# Tuning a nanobody against a Petrotogaceae cyclodeaminase/cyclohydrolase

The target was a cyclodeaminase/cyclohydrolase domain-containing protein from Petrotogaceae, and the binder was a 118-residue nanobody.

Target sequence: MYKNMSFKEILNEISSTDPAPAGGTVTALVGALASALGYMVANYTISNGNDKDYENTLEVALENLIDIKEKLMEYAEESSKYVERIENIKEGEDKDKSLTAAAVFSFNIAKTCYSILKNCFTIYKYGNPVLKPEAKITCYLAWAALNSAIISVEANLEKINKTEEKENLLNDTIEFKNEADSLLKELKEEIKN

Starting nanobody: QVQLVESGGGLVQPGGSLRLSCVASGFTISDYHMNWFRQAPGKEREFVAGVRWKTGNTYYADSVKGRFTVSRDDAKNTVYLQMNSLKPEDTGVYYCKRLEAKTIDTLWGQGTQVTVSS

This is the structural model for those sequences.
């Protein structure tokens, strides 16, 4: 759907009075933009590179970032399904099942954005120096998308009645947030220079 | 018809070997980046190994360096993944991927299951 729309059309739909596309779609699209920019840094460096010592590391980052972009575009398309499912719950249907599925989906977006952050070390450290600003932008956009995805996880979990699955996912989210905060600290120290 | 078809997966014991094949139809594989990815249950899809378009240079994820070898046979229009010293953590569905260097368009195969267990 979004693959066939102009960027203007996407923005107009997000701005509409319709409940979808919503925050999950926007989050995934921001992540996809971050990954595309990170890919460009790696691709430019390899295509114009004199740095054969890091070529394998940059090629791996390149392949990861284009795959992440593809996944996030798929998530952007899929996100409205979870919103529609929750809104169209019929009497007697298990709302907690739909909310749990939406939380897990948002958590997958967060993990995918975390993968962008991991690749930010490579593109910043080994990327062409001319493109250090683009590597920094990639990092900040990926961090913004990651935090936005976590907001969606927490919002869905908050609405769920107490279950063992809810408690496990809450614990996983806390551990993930701590891990992501540690990675960001390391990135900020690296990028500062 | 443009497609990628993987084969060669199966059940193998730790320390064993498998050779995966990815047969391409409808295009010439040397014109594209050709990659292997894998996905274990409940985990993110991850890059394994690839062959750069034109040059045929190979590159590997750290987790498989020294154990896996990717190769390209242009005459058979096929990409291979030789997997040696297999570990349980190598278990997953292995996908062949084509990446167009200029347009960034991707094409995926359907995958082949690799299971490493006692």
């Amino acid at each position: 759907m979004y693959k066939n729309m102009s960027f203007k059309e996407i923005l107009n739909e997000i701005s509409s009075t319709d409940p979808a596309p919503a925050g999950g779609t926007v989050t995934a699209l921001v992540g996809a933009l971050a990954s595309a920019l990170g890919y460009m840094v790696a691709n430019y460096t390899i295509s114009n590179g004199n740095d054969k010592d890091y070529e394998n590391t940059l090629e791996v980052a390149l392949e990861n970032l284009i795959d992440i972009k593809e996944k996030l575009m798929e998530y952007a398309e899929e996100s409205s399904k979870y919103v529609e499912r929750i809104e169209n719950i019929k009497e007697g249907e298990d709302k907690d099942k739909s909310l749990t599925a939406a939380a897990v989906f948002s958590f997958n977006i967060a993990k995918t954005c975390y993968s962008i952050l991991k690749n930010c070390f490579t593109i910043y450290k080994y990327g062409n120096p001319v493109l250090k600003p683009e590597a920094k932008i990639t990092c900040y956009l990926a961090w913004a998308a990651l935090n936005s995805a976590i907001i969606s996880v927490e919002a869905n979990l908050e609405k769920i009645n107490k279950t063992e699955e809810k408690e496990n996912l809450l614990n996983d989210t806390i551990e993930f947030k701590n891990e992501a905060d540690s990675l960001l600290k390391e990135l900020k120290e690296e990028i500062k220079n | 018809q443009v497609q990628l078809v993987e084969s060669g997966g199966g059940l193998v014991q730790p320390g064993g070997s498998l050779r995966l094949s990815c047969v391409a139809s409808g295009f010439t594989i040397s014109d594209y980046h050709m990659n292997w990815f894998r996905q274990a249950p409940g985990k993110e899809r991850e890059f394994v190994a690839g062959v750069r378009w034109k040059t045929g240079n190979t590159y590997y994820a750290d987790s498989v360096k020294g154990r896996f070898t990717v190769s390209r046979d242009d005459a058979k229009n096929t990409v291979y993944l030789q997997m040696n010293s297999l570990k349980p953590e190598d278990t997953g569905v292995y996908y062949c991927k084509r990446l167009e260097a200029k347009t960034i368009d991707t094409l995926w195969g359907q995958g082949t299951q690799v299971t490493v267990s006692s």

The site was a helical surface running from the target's Y39 to Y75. It was rich in acids, including E59, E63, D67 and E70, with the hydrophobic I46, V60, L62 and I66 among them. The nanobody met it with both CDR loops and framework. Residues are numbered sequentially along each chain, without an antibody numbering scheme.

All structures and outcomes here came from a computer model, so they are plausible predictions that no experiment has checked. Each candidate was made by substituting residues in the incumbent, the best nanobody so far, and was compared with it.

## 1. K97→R and I104→G

In CDR3, K97 formed a salt bridge with the target's E63, while I104 lay against Y39 and I66. Computed binding went up, and this candidate became the incumbent.

R97 kept the bridge, and G104 only grazed the target. The binder's H33 gained a hydrogen bond to the target's E59, and the backbone of A101 gained one to Y39. Glycine may have let the loop settle differently, though neither substitution was tested alone.

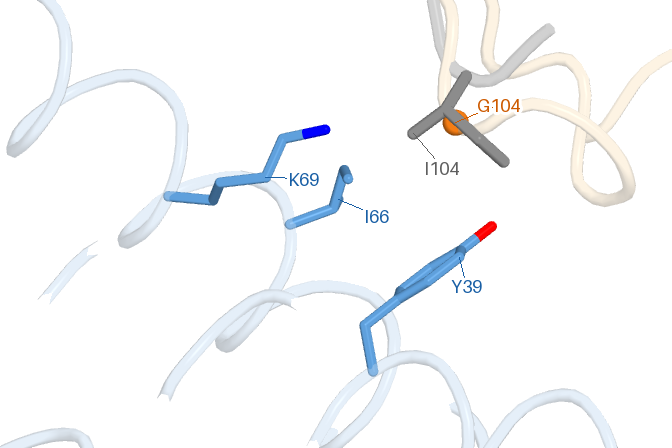
I104→G near the target's Y39, I66 and K69, with the old side chain gray, the new one orange and target residues blue. These views use one predicted model apiece and draw its polar contacts as dashes; the description keeps to bonds found in a majority of the models.

## 2. T103→S

T103, in CDR3, had no lasting contact with the target. Serine left predicted binding essentially unchanged, and the incumbent stayed. S103 made no lasting contact either, so the missing methyl group probably had little to do.

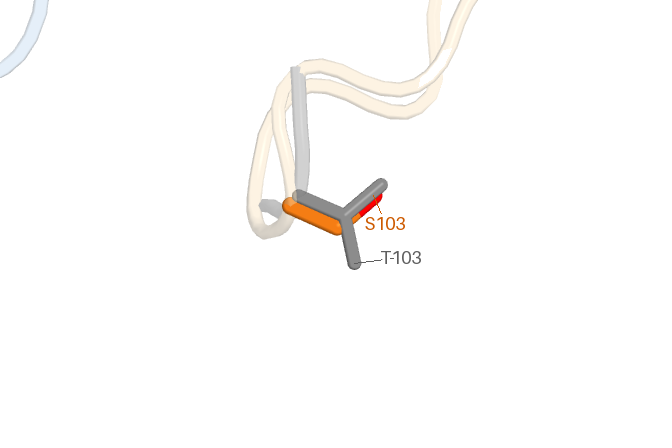
T103→S, with no target residue near enough to draw.

## 3. Y59→V

The binder's Y59, in CDR2, rested against the target's N56, E59 and E63 and hydrogen-bonded to E63. Valine was predicted to impair binding severely.

V59 reached only E59, and the binder's H33 lost its hydrogen bond. A short hydrocarbon side chain apparently could replace neither the ring's broad surface nor the hydroxyl at its tip.

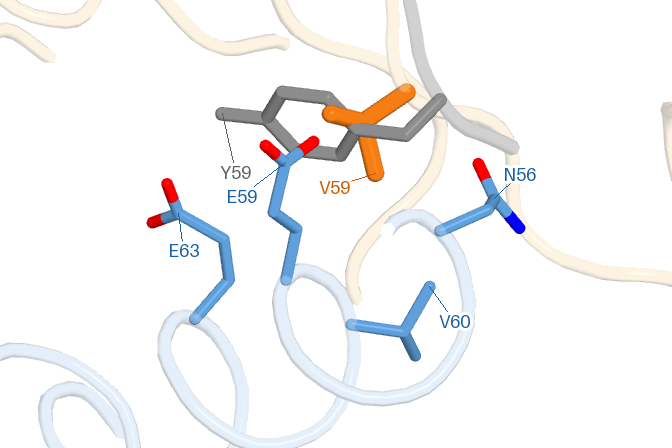
Y59→V beside the target's N56, E59, V60 and E63.

## 4. T103→S and T106→S

Of these CDR3 threonines, T103 had no steady partner, while T106 lay against the target's E70 and hydrogen-bonded to it. Computed binding went down.

S106 kept the hydrogen bond but lost the packing, and the binder's R45 lost a salt bridge to E70. Since T103→S had been neutral alone, position 106 was the likely cause, its methyl group perhaps helping to seat the loop.

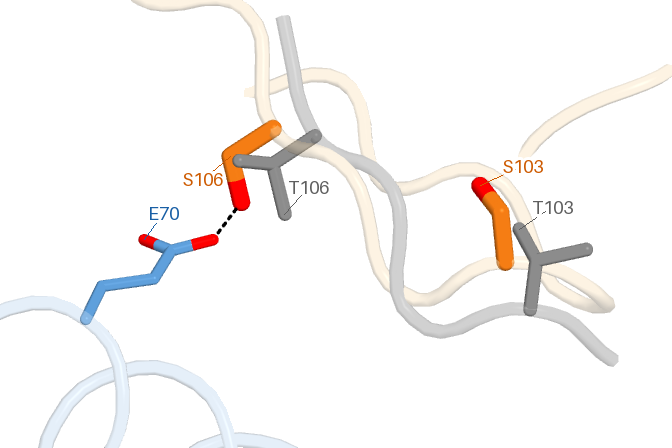
T106→S and T103→S, with the target's E70.

## 5. H33→M and A101→F

H33, in CDR1, hydrogen-bonded to the target's E59, and A101, in CDR3, bonded through its backbone to Y39 and N43. The pair was predicted to impair binding.

F101 kept those bonds and added packing against the target's N43, I46 and L62. M33 only brushed E59 and E63, however, and the binder's R45 drew away from K71. The lost histidine bond may have outweighed the new packing, or the ring may have shifted the binder.

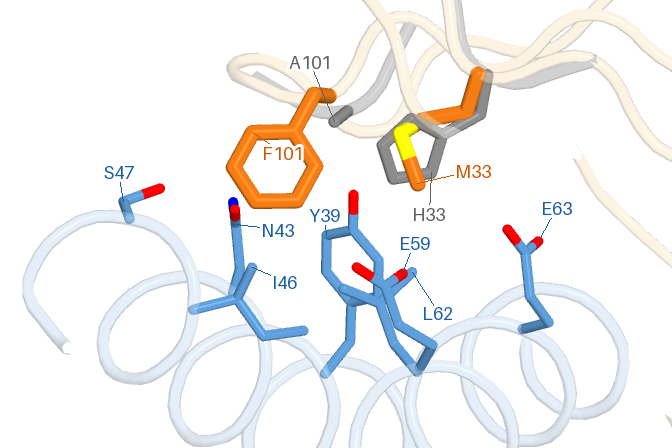
A101→F and H33→M among the target's Y39, N43, I46, E59, L62 and E63.

## 6. R52→Y and L99→Y

R52, in CDR2, touched the target's I46 and formed a salt bridge with E59. L99, in CDR3, sat against I66. Computed binding fell sharply.

The model could not place this nanobody reliably, leaving no contacts to interpret. Two added rings may have crowded the interface, but either could have been responsible.

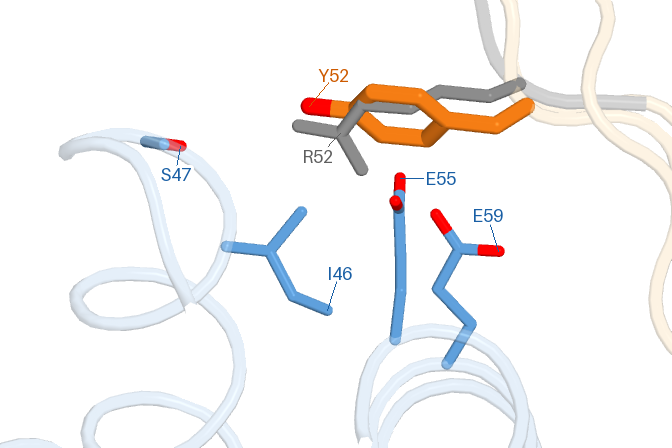
R52→Y near the target's I46, S47, E55 and E59.

## 7. R97→K and D105→Y

In CDR3, R97 was paired with the target's E63, whereas D105 had no steady contact. These substitutions were predicted to improve binding, and both were carried into a new incumbent.

The restored lysine still bridged to E63, Y105 found no lasting partner, and the binder's N35 regained packing against E63. The contacts explained little. Removing a negative charge near an acidic surface may have helped, but the two effects could not be separated.

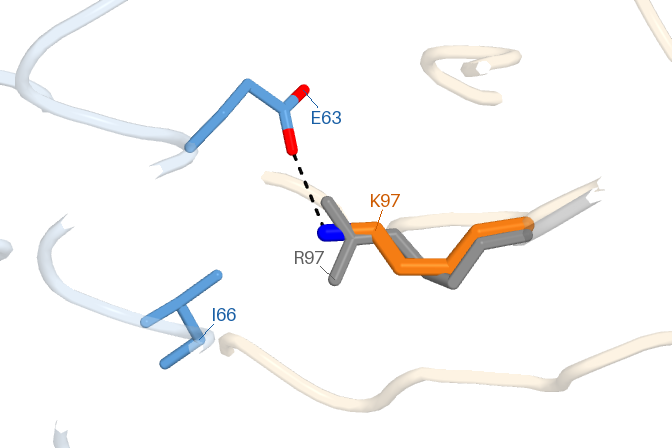
R97→K beside the target's E63 and I66.

## 8. L99→I

L99 was CDR3's hydrophobic contact with the target's I66. With isoleucine in its place, computed binding dropped steeply.

I99 hardly reached I66. The binder's K97 switched its salt bridge from E63 to E70, and H33 and A101 lost their bonds to E59 and Y39. Isoleucine branches closer to the backbone than leucine does, and that shape probably displaced the loop.

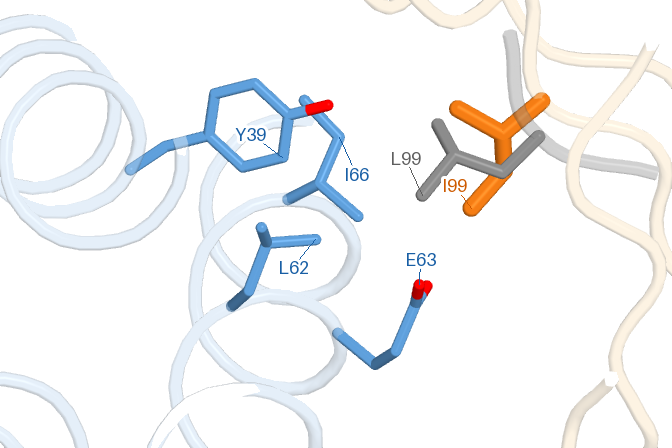
L99→I with the target's Y39, L62, E63 and I66.

## 9. N35→K and G104→N

N35, in CDR1, nestled against the target's E63 and hydrogen-bonded to it, while G104 skimmed Y39 and I66. The predicted result was much weaker binding, with no dependable arrangement of the complex.

Lysine might have been too long for a spot already close to E63, or asparagine might have disturbed the CDR3 conformation.

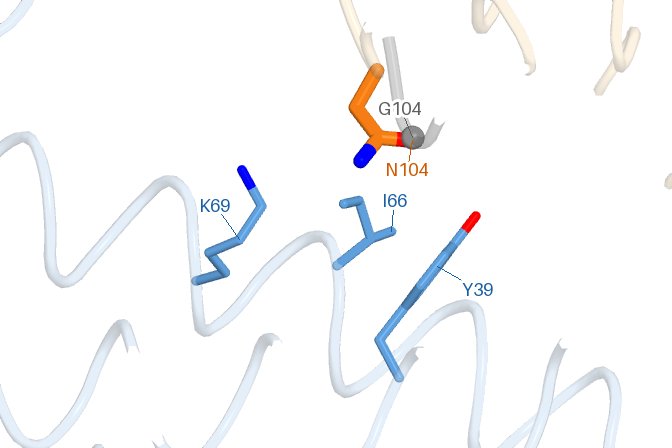
G104→N near the target's Y39, I66 and K69.

## 10. H33→N and T106→R

H33 hydrogen-bonded to the target's E59, and T106 both touched and bonded to E70. Computed binding went down by a wide margin.

R106 made salt bridges with the target's D67 and E70, but N33 lost the E59 bond. The framework's R45 and W108 also lost their polar links to E70. The new arginine may simply have competed for an acid that already had partners, though the change at 33 could have mattered as much.

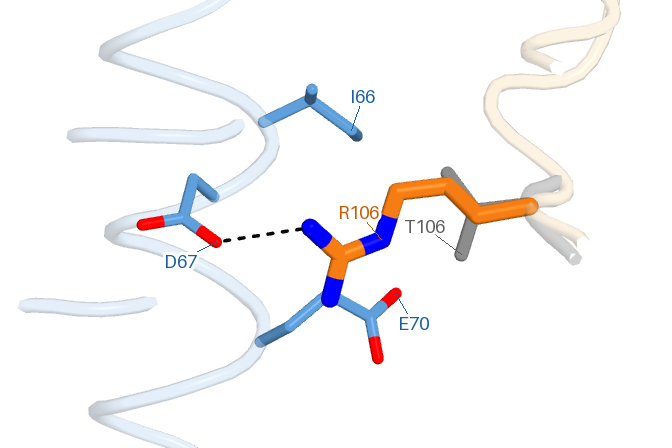
T106→R beside the target's I66, D67 and E70.

## 11. G104→R and T106→Y

G104 made only glancing contact with the target's Y39 and I66, and T106 held its hydrogen bond to E70. This combination was predicted to impair binding greatly.

No trustworthy binding geometry emerged. Both substitutions put large side chains where small ones had been, so crowding was a plausible cause.

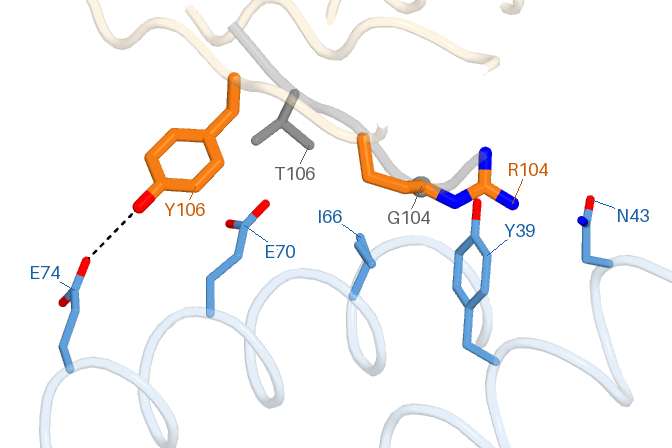
G104→R and T106→Y with the target's Y39, N43, I66, E70 and E74.

## 12. R52→Y and K102→Q

R52 formed a salt bridge with the target's E59, and K102, in CDR3, lightly touched N43. Computed binding declined heavily.

Y52 leaned on I46 instead, and Q102 had no steady contact. The binder's H33 lost its bond to E59, and its Y60 lost a backbone bond to N56. Both candidates with Y52 had fared badly, suggesting that a rigid ring fitted poorly, although each carried another substitution.

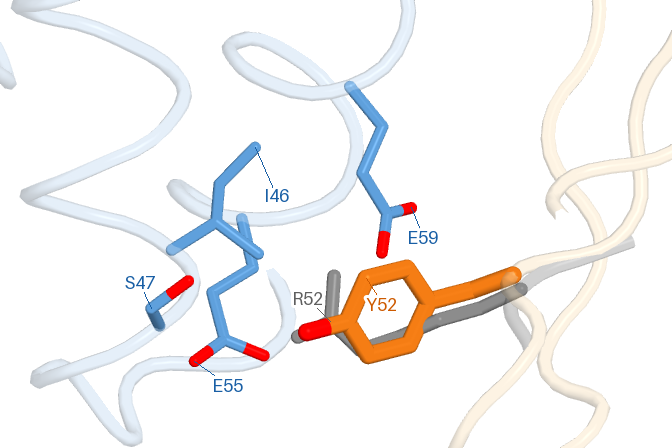
R52→Y alongside the target's I46, S47, E55 and E59.

## 13. Y59→Q and A101→E

The binder's Y59 spanned the target's N56, E59 and E63, while A101's backbone bonded to Y39 and N43. Predicted binding suffered badly, and the model found no convincing placement.

Given the valine result, losing the tyrosine may have been enough. Bringing glutamate toward an acidic site could have added to the cost.

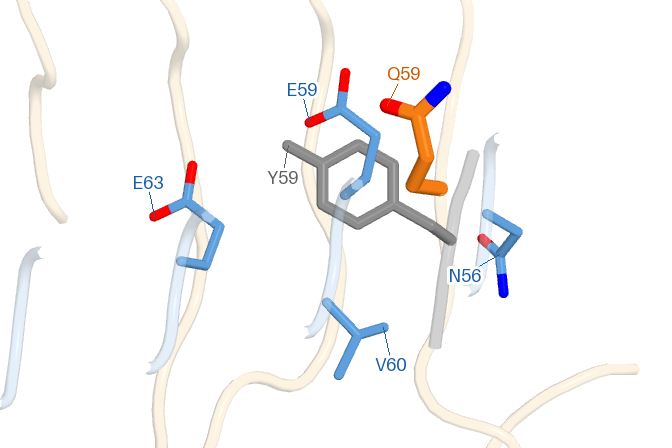
Y59→Q near the target's N56, E59, V60 and E63.

## 14. A101→V

A101 engaged the target's Y39 and N43 through backbone hydrogen bonds. Valine was predicted to improve binding, making this candidate the incumbent.

V101 kept only the Y39 bond, while the binder's H33 gained packing against E59. Valine made no new contact of its own, so the gain was hard to explain. A compact, branched side chain may have steadied the loop.

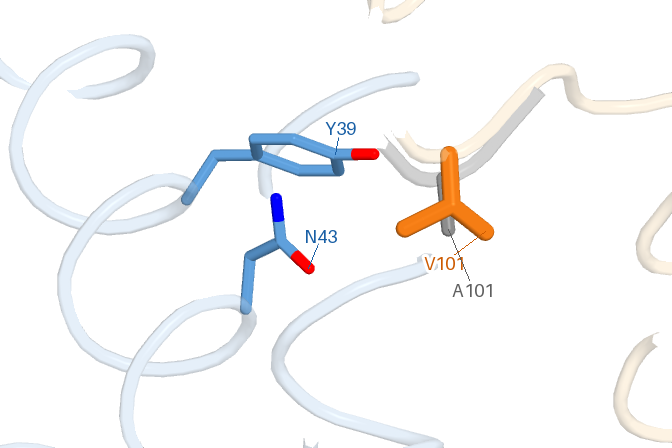
A101→V beside the target's Y39 and N43.

## 15. Y59→T

The binder's Y59 still covered the target's N56, E59 and E63, with a hydrogen bond to the last. Threonine sent computed binding far down.

T59 touched N56 and E59 but lost E63 altogether. Its hydroxyl presumably sat too near the backbone to stand in for tyrosine's. As with valine, the side chain seemed to lack reach.

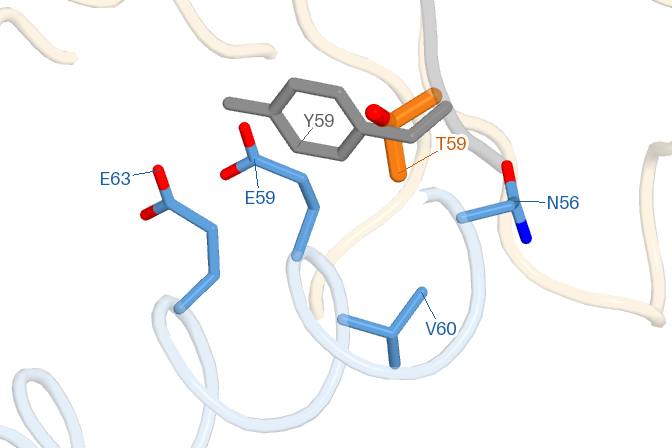
Y59→T with the target's N56, E59, V60 and E63.

## 16. L99→Y and T106→N

L99 lay against the target's I66, and T106 was hydrogen-bonded to E70. A large fall in computed binding followed.

Y99 still met I66, but N106 only grazed I66 and E70. The binder's H33 lost its hold on E59, and V101 lost its bond to Y39. Both positions had been sensitive to subtler changes, so either substitution could have unseated CDR3.

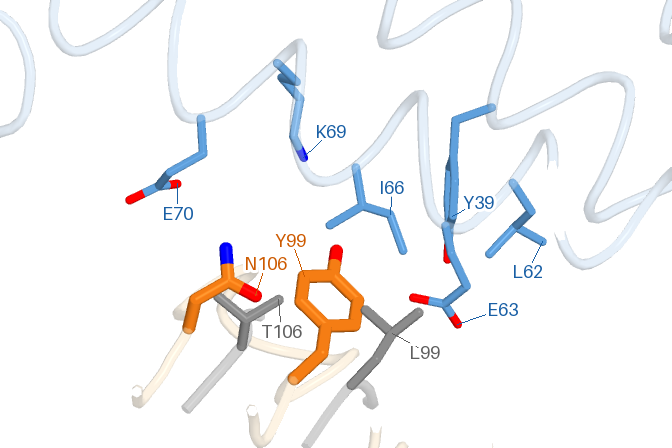
L99→Y and T106→N among the target's Y39, L62, E63, I66, K69 and E70.

## 17. R52→D

R52 carried a positive charge into a salt bridge with the target's E59. Reversing that charge made little difference to computed binding, and the incumbent was retained.

D52 sat against E59 despite their like charges. The binder's F37, Y59 and L99 gained packing against the target's E63, V60 and L62, respectively, which may have compensated. The bridge appeared dispensable, so its loss alone was unlikely to explain the Y52 results.

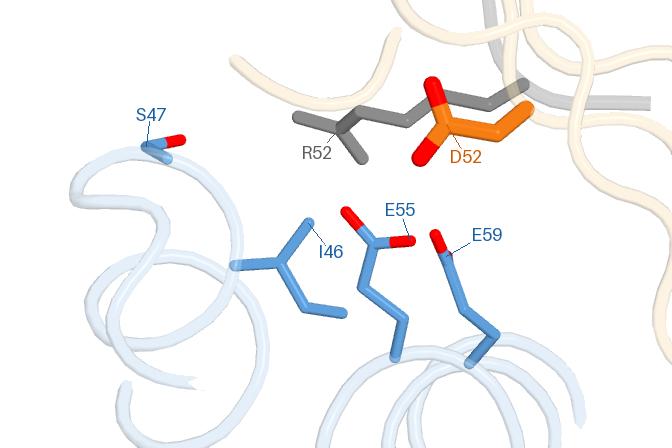
R52→D near the target's I46, S47, E55 and E59.

## 18. D31→N and W53→N

Neither D31 in CDR1 nor W53 in CDR2 had a steady contact with the target. Predicted binding held about level, so the incumbent remained.

Neither asparagine engaged the target. The binder's R52 picked up a salt bridge to E55 and a hydrogen bond to I46's backbone, without evident benefit. Both substituted positions probably lay outside the working interface.

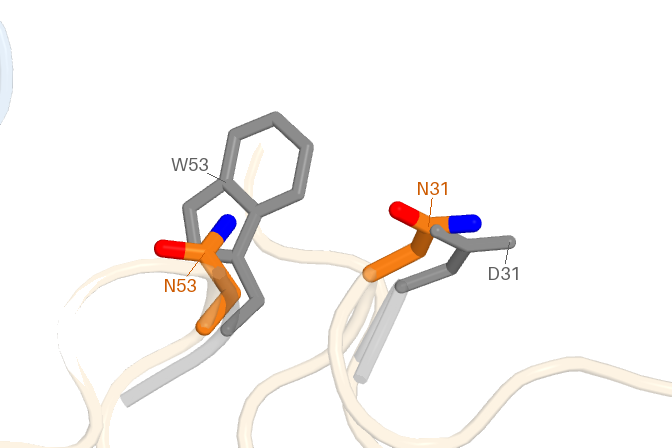
D31→N and W53→N, with no target residue close enough to show.

## What this target wants from a binder

The best design was candidate 14, which differed from the start by A101→V, I104→G and D105→Y. Its interface was modelled with confidence, and it was predicted to bind far better than the starting nanobody.

Final nanobody: QVQLVESGGGLVQPGGSLRLSCVASGFTISDYHMNWFRQAPGKEREFVAGVRWKTGNTYYADSVKGRFTVSRDDAKNTVYLQMNSLKPEDTGVYYCKRLEVKTGYTLWGQGTQVTVSS

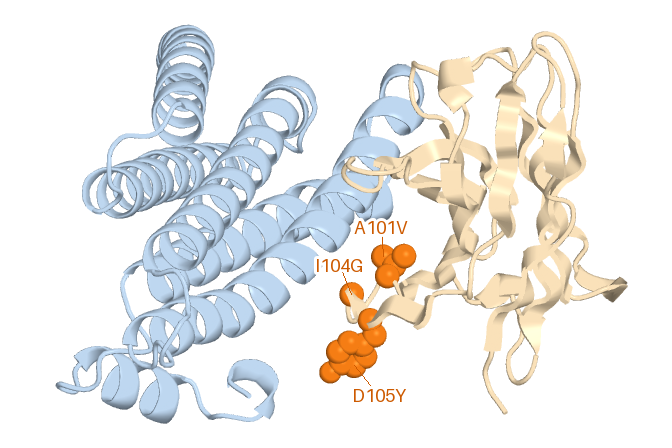
The final complex, with the target pale blue, the binder pale orange and side chains that differ from the start as orange spheres.

The predictions favored well-fitted partners for the target's row of acids. The binder's N35, Y59 and K97 converged on E63, H33 bonded to E59, and T106 bonded to E70. In the unvaried framework, R45 bridged to the target's D67 and E70, E44 paired with K71, and F37 and F47 supplied packing.

The clearest preferences were for tyrosine's ring and reach at binder position 59, leucine's shape at 99 against the target's I66, and threonine's hydroxyl and methyl at 106. Valine was favored over alanine at 101. The evidence for H33, N35, G104 and Y105 was weaker, since those positions changed only in pairs. Lysine and arginine both maintained the salt bridge from 97, and positions 31, 53 and 103 tolerated the changes tried.

The predictions argued against shortening Y59 or reshaping L99 and, less firmly, against bulky residues at 104 and 106 or tyrosine at 52. They also gave little reason to chase salt bridges for their own sake: the candidate that added them at 106 fared much worse, while losing the one at 52 made about no difference.